Designing an antibody against a DUF3606 protein

Our target is a DUF3606 domain-containing protein from Pseudomonadota: MSDKVTISDIRRAGHCVSGAKAWFERHNLDFRDFIKNGIDEETFLASGDALGVAVVEHKRKLGNDG

We start from this antibody Fv: VH: EVQLQESGPGLAKPSQTLSLTCSVTGSSITSNEWNWIRKFPGNKLEYMGYIDYGGSTFYNPSLKSQISITRDTSKNHYYLQLNSVTTEDTATYYCAREEPVSSDLAVWGTGTTVTVSS VL: DIVLTQSPASLPVSLGQRATISCRASKSYDSDIYLLLHWYQQKPGQPPKPLIYLDDDLQSGVPARFSGSGSGTDFTLNIHPVEEEDAATYYCQHSYNLPFTFGGGTKLEIK

Here is the predicted structure of the unmutated complex.
Amino acid sequence: MSDKVTISDIRRAGHCVSGAKAWFERHNLDFRDFIKNGIDEETFLASGDALGVAVVEHKRKLGNDG
Amino acid sequence: EVQLQESGPGLAKPSQTLSLTCSVTGSSITSNEWNWIRKFPGNKLEYMGYIDYGGSTFYNPSLKSQISITRDTSKNHYYLQLNSVTTEDTATYYCAREEPVSSDLAVWGTGTTVTVSS
Amino acid sequence: DIVLTQSPASLPVSLGQRATISCRASKSYDSDIYLLLHWYQQKPGQPPKPLIYLDDDLQSGVPARFSGSGSGTDFTLNIHPVEEEDAATYYCQHSYNLPFTFGGGTKLEIK
Repeated sequence: MSDKVTISDIRRAGHCVSGAKAWFERHNLDFRDFIKNGIDEETFLASGDALGVAVVEHKRKLGNDG
Repeated sequence: EVQLQESGPGLAKPSQTLSLTCSVTGSSITSNEWNWIRKFPGNKLEYMGYIDYGGSTFYNPSLKSQISITRDTSKNHYYLQLNSVTTEDTATYYCAREEPVSSDLAVWGTGTTVTVSS
Repeated sequence: DIVLTQSPASLPVSLGQRATISCRASKSYDSDIYLLLHWYQQKPGQPPKPLIYLDDDLQSGVPARFSGSGSGTDFTLNIHPVEEEDAATYYCQHSYNLPFTFGGGTKLEIK
């Protein structure tokens, strides 16, 4: 089961919501659904984009410290 | 059931450092983000900052180097320190847990009032 | 910082009527800022109580007479019908970017 990436994860990684929205649009992903429900890590990583990798790695690091 | 309870000195003098504690039960502070908010006598709310589940912080730039947020995971407490206070720091201080998906402040403490006066 | 301007500051309303509280953001960052808008109710001597998160989603236990809506930089909290227990101050708050900010509040009064 993959974990969900949320808007809070993006903010914690140092990125802005408008940049995230642009990213979702570029990858044909539903930003409104993301705000409401989050997105699977697998889907977020599927782009191969450095942003997706950085956000997921930051999220996993915080969870492991927890 | 998650509960948050603030505690503090009630009264502080100008130029002192204000130290507040948020005691958390029913959830580990190594999950979620843990926030401080204050309410001024004029009923204005100000977001002060958070400490996240990994111990990293965000501080409202309006508070610059005045603010520090720390935690003690063994006690399940997190703390607010506000340096060089003035009468304008008179407020009711709240701690609050941020929800991870919706990012709203869903659980609040009862608040502790601090009066800063000479 | 995003400034949230609430109107009116004071809202007298009769029992059973509709109360409409407005919140407007100082800048239009995009059409979806309203999705990250939340509403709180606060009564004297109590902490803020979550009412609505993510624009229009009711918090658990909040009656259906509360509703939220938004478009662009304009957001609305509606209470219909207004009941005695609704006398309180209402705040909007955004989580679009950091720092989070709150509106100035709207005091709902039963006349």

The site spans the target's helices, including R11, R12, V17, K21, R32, I35 and K36, and loops near both termini. Every structure and binding outcome here is computed, and none is measured. Numbering runs sequentially along each chain. Residues labelled heavy-chain or light-chain are the antibody's, and their partners are the target's.

We begin with heavy-chain D to N at position 52 and V to L at 101, plus light-chain D to N at 56. The old residues rest against R12, touch T6 and N37, and pair with K36, respectively. These changes are predicted to make the antibody bind worse, so we keep the starting design. No reliable complex emerges, but removing acids beside basic residues plausibly hurts.

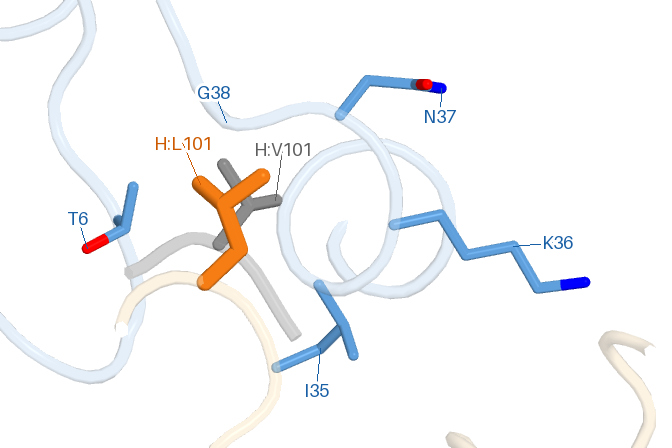
Heavy-chain V to L at 101 near T6 and N37, with the old side chain gray, the new one orange and the target blue. These views use one predicted model apiece and draw its polar contacts as dashes; only those that persist from model to model count as bonds in the text.

Next come heavy-chain E to N at position 33 and Y to H at 53. The glutamate forms a salt bridge with R12, and the tyrosine touches R12, L62 and the K59 backbone. We expect weaker binding than the starting design, which stays. The pose is uncertain, though both changes could disturb R12.

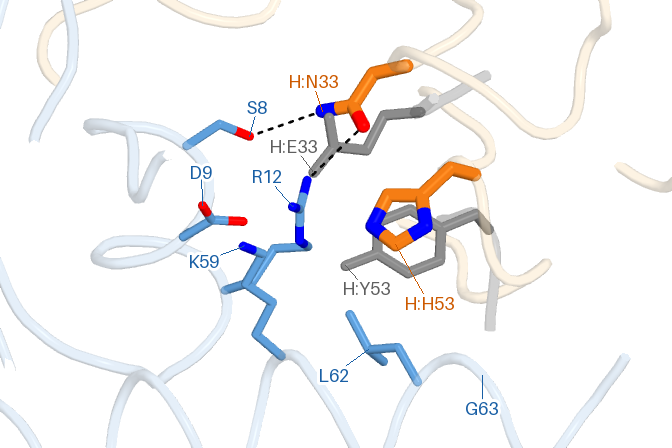
Heavy-chain Y to H at 53 and E to N at 33, near R12, K59 and L62.

Now take heavy-chain P to S at position 100, whose backbone bonds to T6 and S8, with light-chain L to V at 54 and D to Y at 57, both contacting K36. With these in place, the antibody is predicted to underperform, and we drop them. Without a dependable structure, the lost K36 salt bridge is only a suspect.

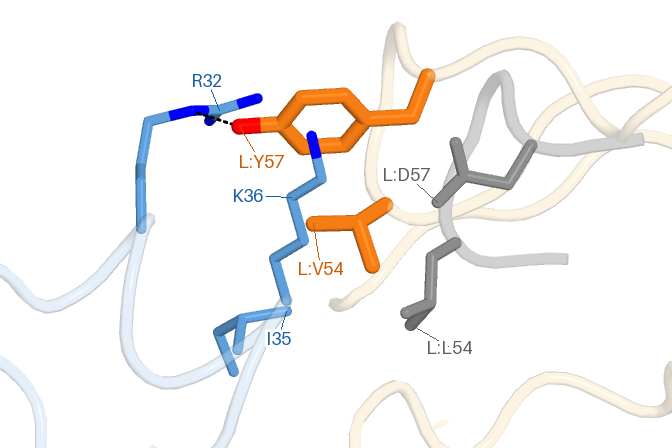
Light-chain L to V at 54 and D to Y at 57, near I35 and K36.

Another variant combines heavy-chain G to A at position 54, which grazes L62, with light-chain L to Y at 54, D to Q at 57 and S to D at 95. The first two light-chain residues hold K36, and the serine's backbone bonds to R11. Modelled binding gets worse, so we move on. The placement is unresolved, but again K36 loses an acidic partner.

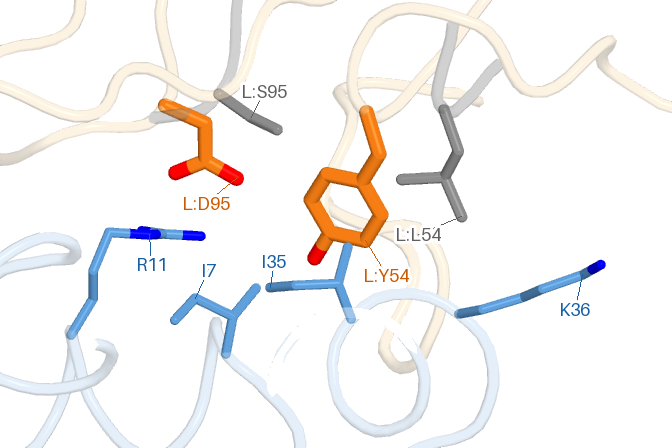
Light-chain L to Y at 54 and S to D at 95, near K36 and R11.

Consider heavy-chain E to W at position 33, the R12 partner, and light-chain L to Y at 36, which lies against I35. This variant is predicted to bind more weakly, and is set aside. Its pose is unclear, though either large ring might crowd the interface.

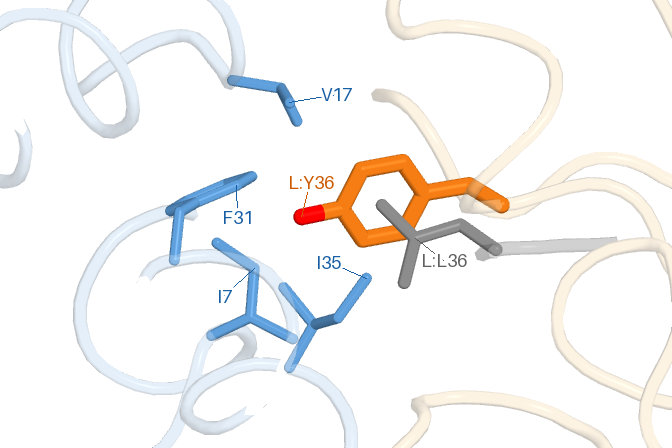
Light-chain L to Y at 36, near I7, V17 and I35.

Then we try heavy-chain E to S at position 33 and P to R at 100, where the old residues contact R12, and T6 and S8. The pair is predicted to outperform the start and becomes the best design so far. The serine hydrogen-bonds to R12, which gains a salt bridge from heavy-chain D52. The arginine keeps the backbone bond to T6, reaches the K4 backbone and pairs with D9. These gains probably outweigh its proximity to positive K59.

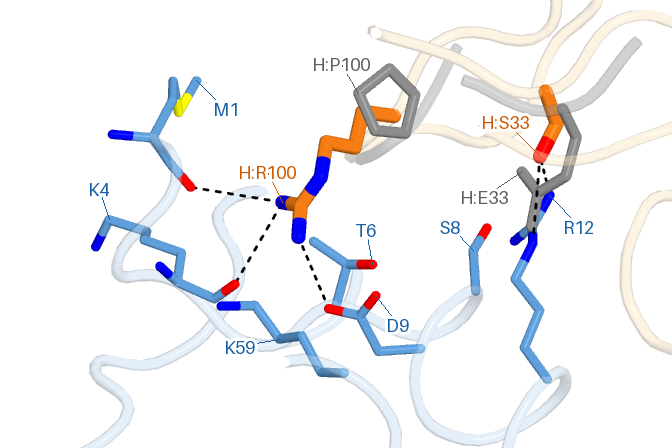
Heavy-chain P to R at 100 and E to S at 33, near K4, D9 and R12.

On that background, we make heavy-chain S to D at position 33 and Y to S at 53, with light-chain D to I at 32 and Y to H at 96. The old residues contact R12, D9 and L62, K21, and V17, respectively. Predicted binding gets far worse, and we discard them. No trustworthy pose results, but an isoleucine cannot replace the salt bridge to K21.

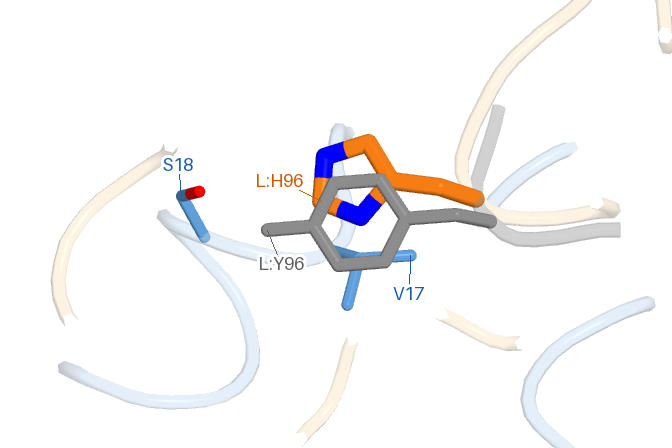
Light-chain Y to H at 96, near V17 and S18.

Next is heavy-chain Y to H at position 53, which touches D9 and L62, with light-chain S to P at 31, which brushes K21. We expect binding on par with the best design so far, which we retain. The histidine bonds to the K59 and K61 backbones, perhaps an even trade, and the proline remains peripheral.

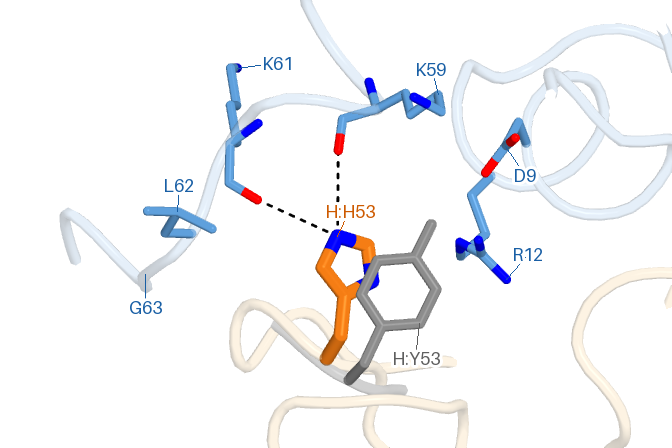
Heavy-chain Y to H at 53, near D9, K59 and K61.

Now heavy-chain Y to H at position 53 comes with heavy-chain G to S at 54 and light-chain N to D at 97, which only skim L62 and R11. This combination is predicted to outperform the best design so far, and replaces it. The histidine bonds to the H58 and K59 backbones, the serine meets K61, and heavy-chain D52 trades its R12 salt bridge for a bond to H58. Heavy-chain E98 also regains a salt bridge with R11. Since histidine brought no gain before, its companions probably matter.

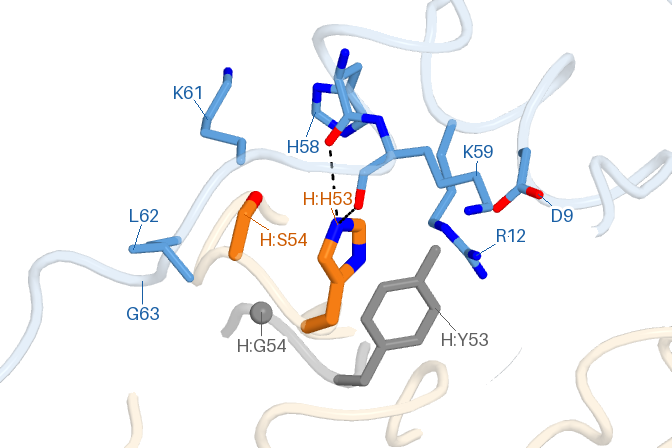
Heavy-chain Y to H at 53 and G to S at 54, near H58, K59 and K61.

We follow with heavy-chain Y to F at position 50 and V to P at 101, plus light-chain L to V at 98. The originals lie against R12, T6 and N37, and R11, respectively. These make computed binding far worse, and are dropped. The complex is poorly defined, though proline might distort the loop carrying heavy-chain R100.

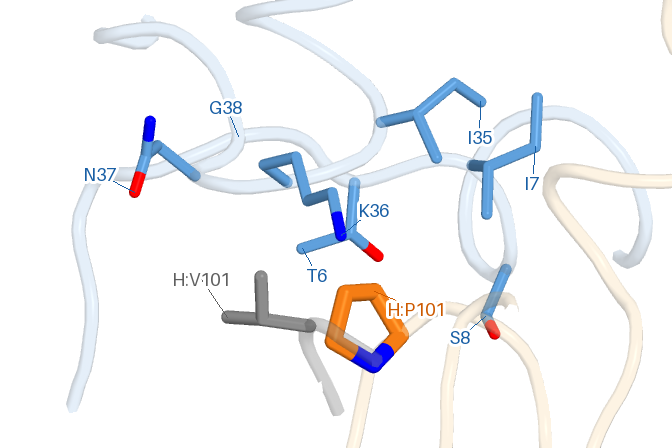
Heavy-chain V to P at 101 near T6 and N37, laid onto the earlier design's pose.

Then come heavy-chain R to K at position 100, whose backbone bonds to T6, and light-chain L to E at 35, which covers R32 and I35. Weaker binding is expected, so neither stays. The lysine touches D65 instead, the glutamate loses I35, and the hydrogen bonds to H58 disappear. Conserving charge seems insufficient, although the leucine's loss could equally be responsible.

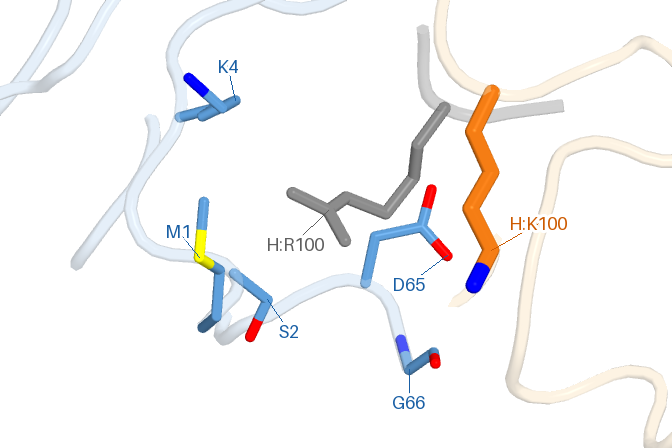
Heavy-chain R to K at 100, near K4 and D65.

Take heavy-chain V to L at position 101 and D to N at 104, with light-chain S to P at 31 and S to N at 95. The valine touches T6 and N37, the aspartate has no stable partner, and the serines brush K21 and bond to R11. With these in place, the antibody is predicted to outperform the best design so far, and we keep them all. Light-chain N95 adds packing to the R11 backbone bond, light-chain L54 reaches I35, and heavy-chain L101 still touches T6. Closer packing may explain the gain, but no single change can claim it.

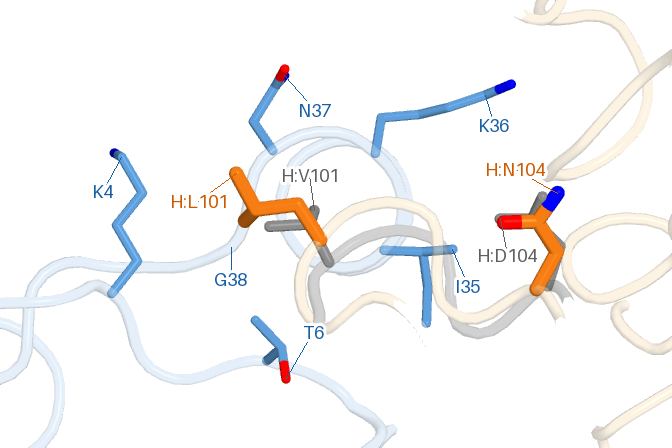
Heavy-chain V to L at 101 and D to N at 104, near T6 and N37.

Next we make light-chain Y to A at position 34, which grazes R32, and Y to F at 96, which rests on V17. Modelled binding improves, and both carry forward. Neither new residue makes much contact, but light-chain D32 settles against F31 and R32, and light-chain I33 against V17. Removing bulk may let this loop sit closer.

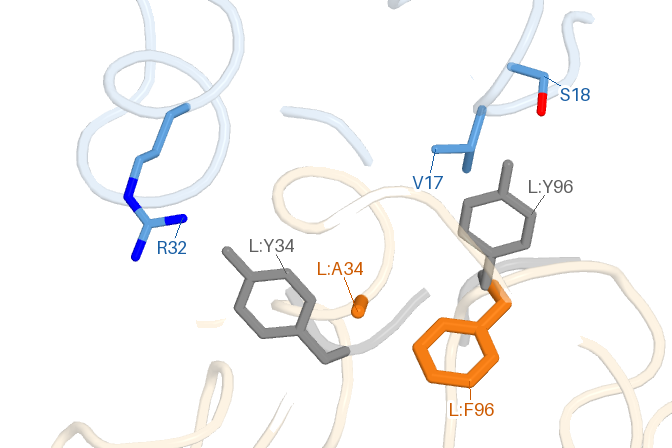
Light-chain Y to F at 96 and Y to A at 34, near V17 and R32.

Now consider heavy-chain F to K at position 58 and L to F at 105, neither in lasting contact with the target. We expect far weaker binding, and reject the pair. The new residues also stay clear, yet light-chain D32 loses its R32 salt bridge and light-chain L36 leaves I7. Direct contacts cannot explain this, so the effect is probably indirect.

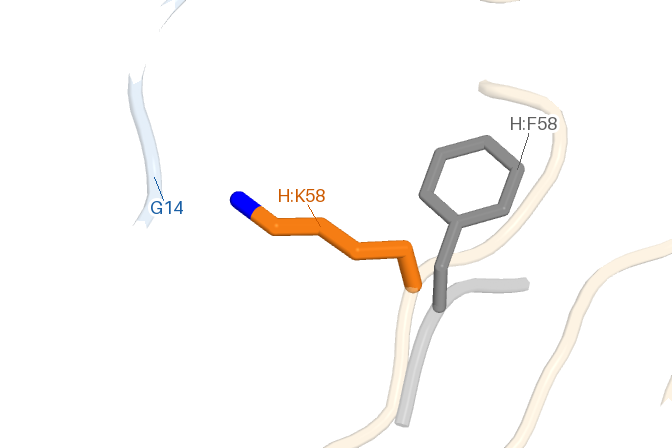
Heavy-chain F to K at 58, shown with G14.

Another variant has heavy-chain N to Q at position 32 and L to W at 101, both lightly engaged, with light-chain D to E at 32 and N to W at 95. The aspartate bridges K21 and R32, and the light-chain asparagine bonds to R11. It is predicted to underperform badly, and is dropped. The tryptophans find contacts with K4, T6 and R11, but the glutamate loses both salt bridges. Side-chain length may matter there as much as charge.

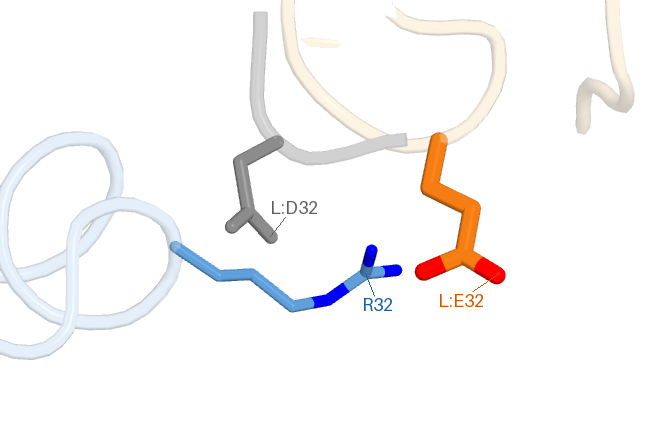
Light-chain D to E at 32 near R32, with the old binder laid onto the new pose.

We turn to heavy-chain H to Y at position 53 and R to D at 100, plus light-chain I to G at 33. The old residues hold H58 and K59, then K4, T6 and D9, then V17 and S18. These changes make predicted binding far worse, and none is kept. The pose is unreliable, but an aspartate could be repelled by D9.

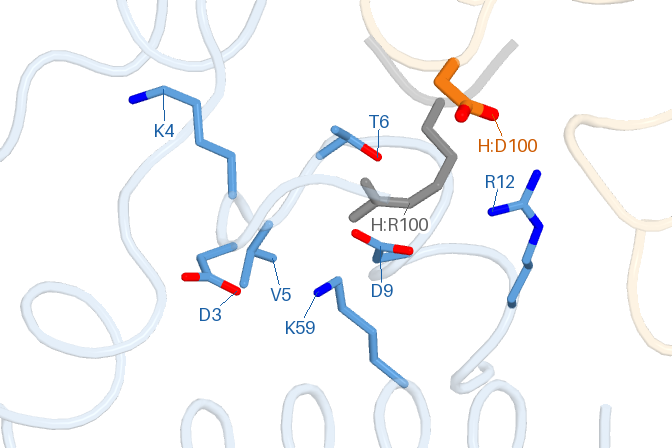
Heavy-chain R to D at 100, near K4, T6 and D9.

Then we try heavy-chain G to A at position 55, away from the target, with light-chain D to G at 32 and L to Y at 36. The aspartate pairs with K21 and R32, and the leucine nestles among I7, V17 and I35. Far weaker binding is expected, so we keep the best design so far. No clear complex forms, though lost salt bridges and a crowded hydrophobic patch are plausible causes.

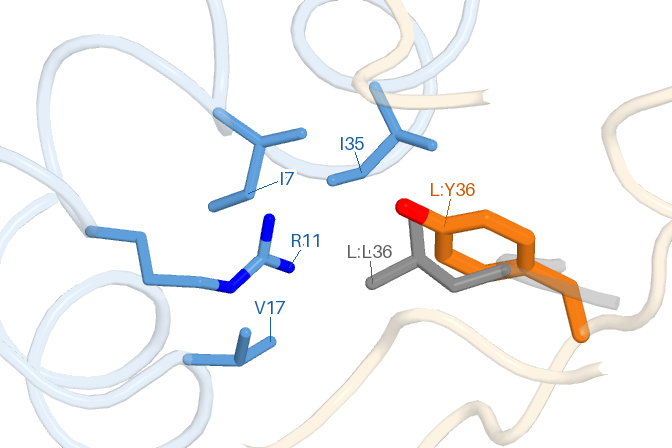
Light-chain L to Y at 36 near I7, V17 and I35, laid onto the earlier design's pose.

Now come heavy-chain N to G at position 32, H to Y at 53 and L to V at 101, with light-chain A to Y at 34. Only the histidine is firmly engaged, at H58 and K59. With these in place, the antibody is predicted to fall far behind, and we discard them. Heavy-chain Y53 lies against R12, K59 and L62 without the backbone bonds, and heavy-chain D52 releases H58. Losing that network probably contributes.

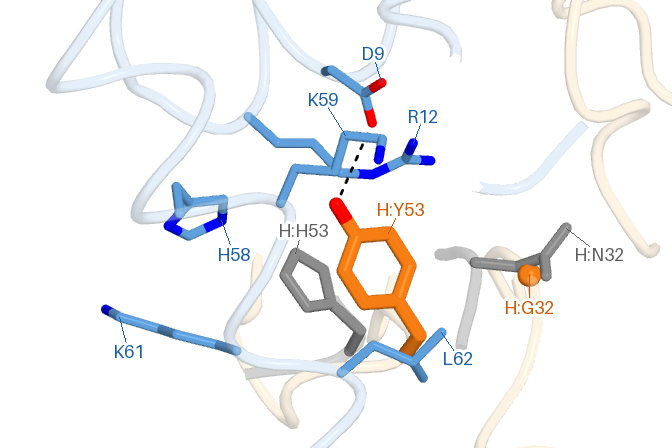
Heavy-chain H to Y at 53 and N to G at 32, near R12, H58 and K59.

The overall best is therefore the variant that introduced light-chain A34 and F96, predicted to bind far better than the start, with a confidently modelled interface: VH: EVQLQESGPGLAKPSQTLSLTCSVTGSSITSNSWNWIRKFPGNKLEYMGYIDHSGSTFYNPSLKSQISITRDTSKNHYYLQLNSVTTEDTATYYCAREERLSSNLAVWGTGTTVTVSS VL: DIVLTQSPASLPVSLGQRATISCRASKSYDPDIALLLHWYQQKPGQPPKPLIYLDDDLQSGVPARFSGSGSGTDFTLNIHPVEEEDAATYYCQHNFDLPFTFGGGTKLEIK

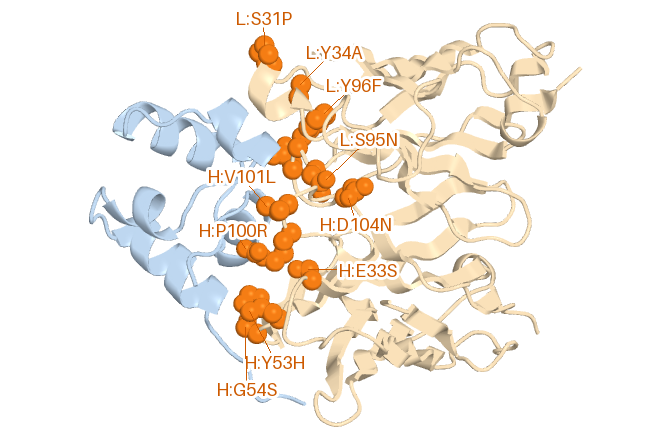
The final complex, with the target pale blue, the antibody pale orange and side chains that differ from the start as orange spheres.

So what does this target want? The predictions favor acids facing its basic residues: light-chain D30 at K21, D32 at K21 and R32, and D56 and D57 at K36, plus heavy-chain E98 at R11. They favor aliphatic side chains at light-chain 33, 35, 36 and 54, covering I7, V17 and I35, with light-chain L98 and F100 against R11 and a small residue at light-chain 34. Heavy-chain R100 suits D9 and the neighboring backbone, while polar heavy-chain S33, D52, H53 and S54 suit R12 and the stretch from H58 to K61.

They disfavor variants that replace light-chain D32, even with glutamate, remove the acids at K36, put tyrosine at light-chain 36, or give up heavy-chain R100. Every change came in company, so these preferences remain inferences about combinations.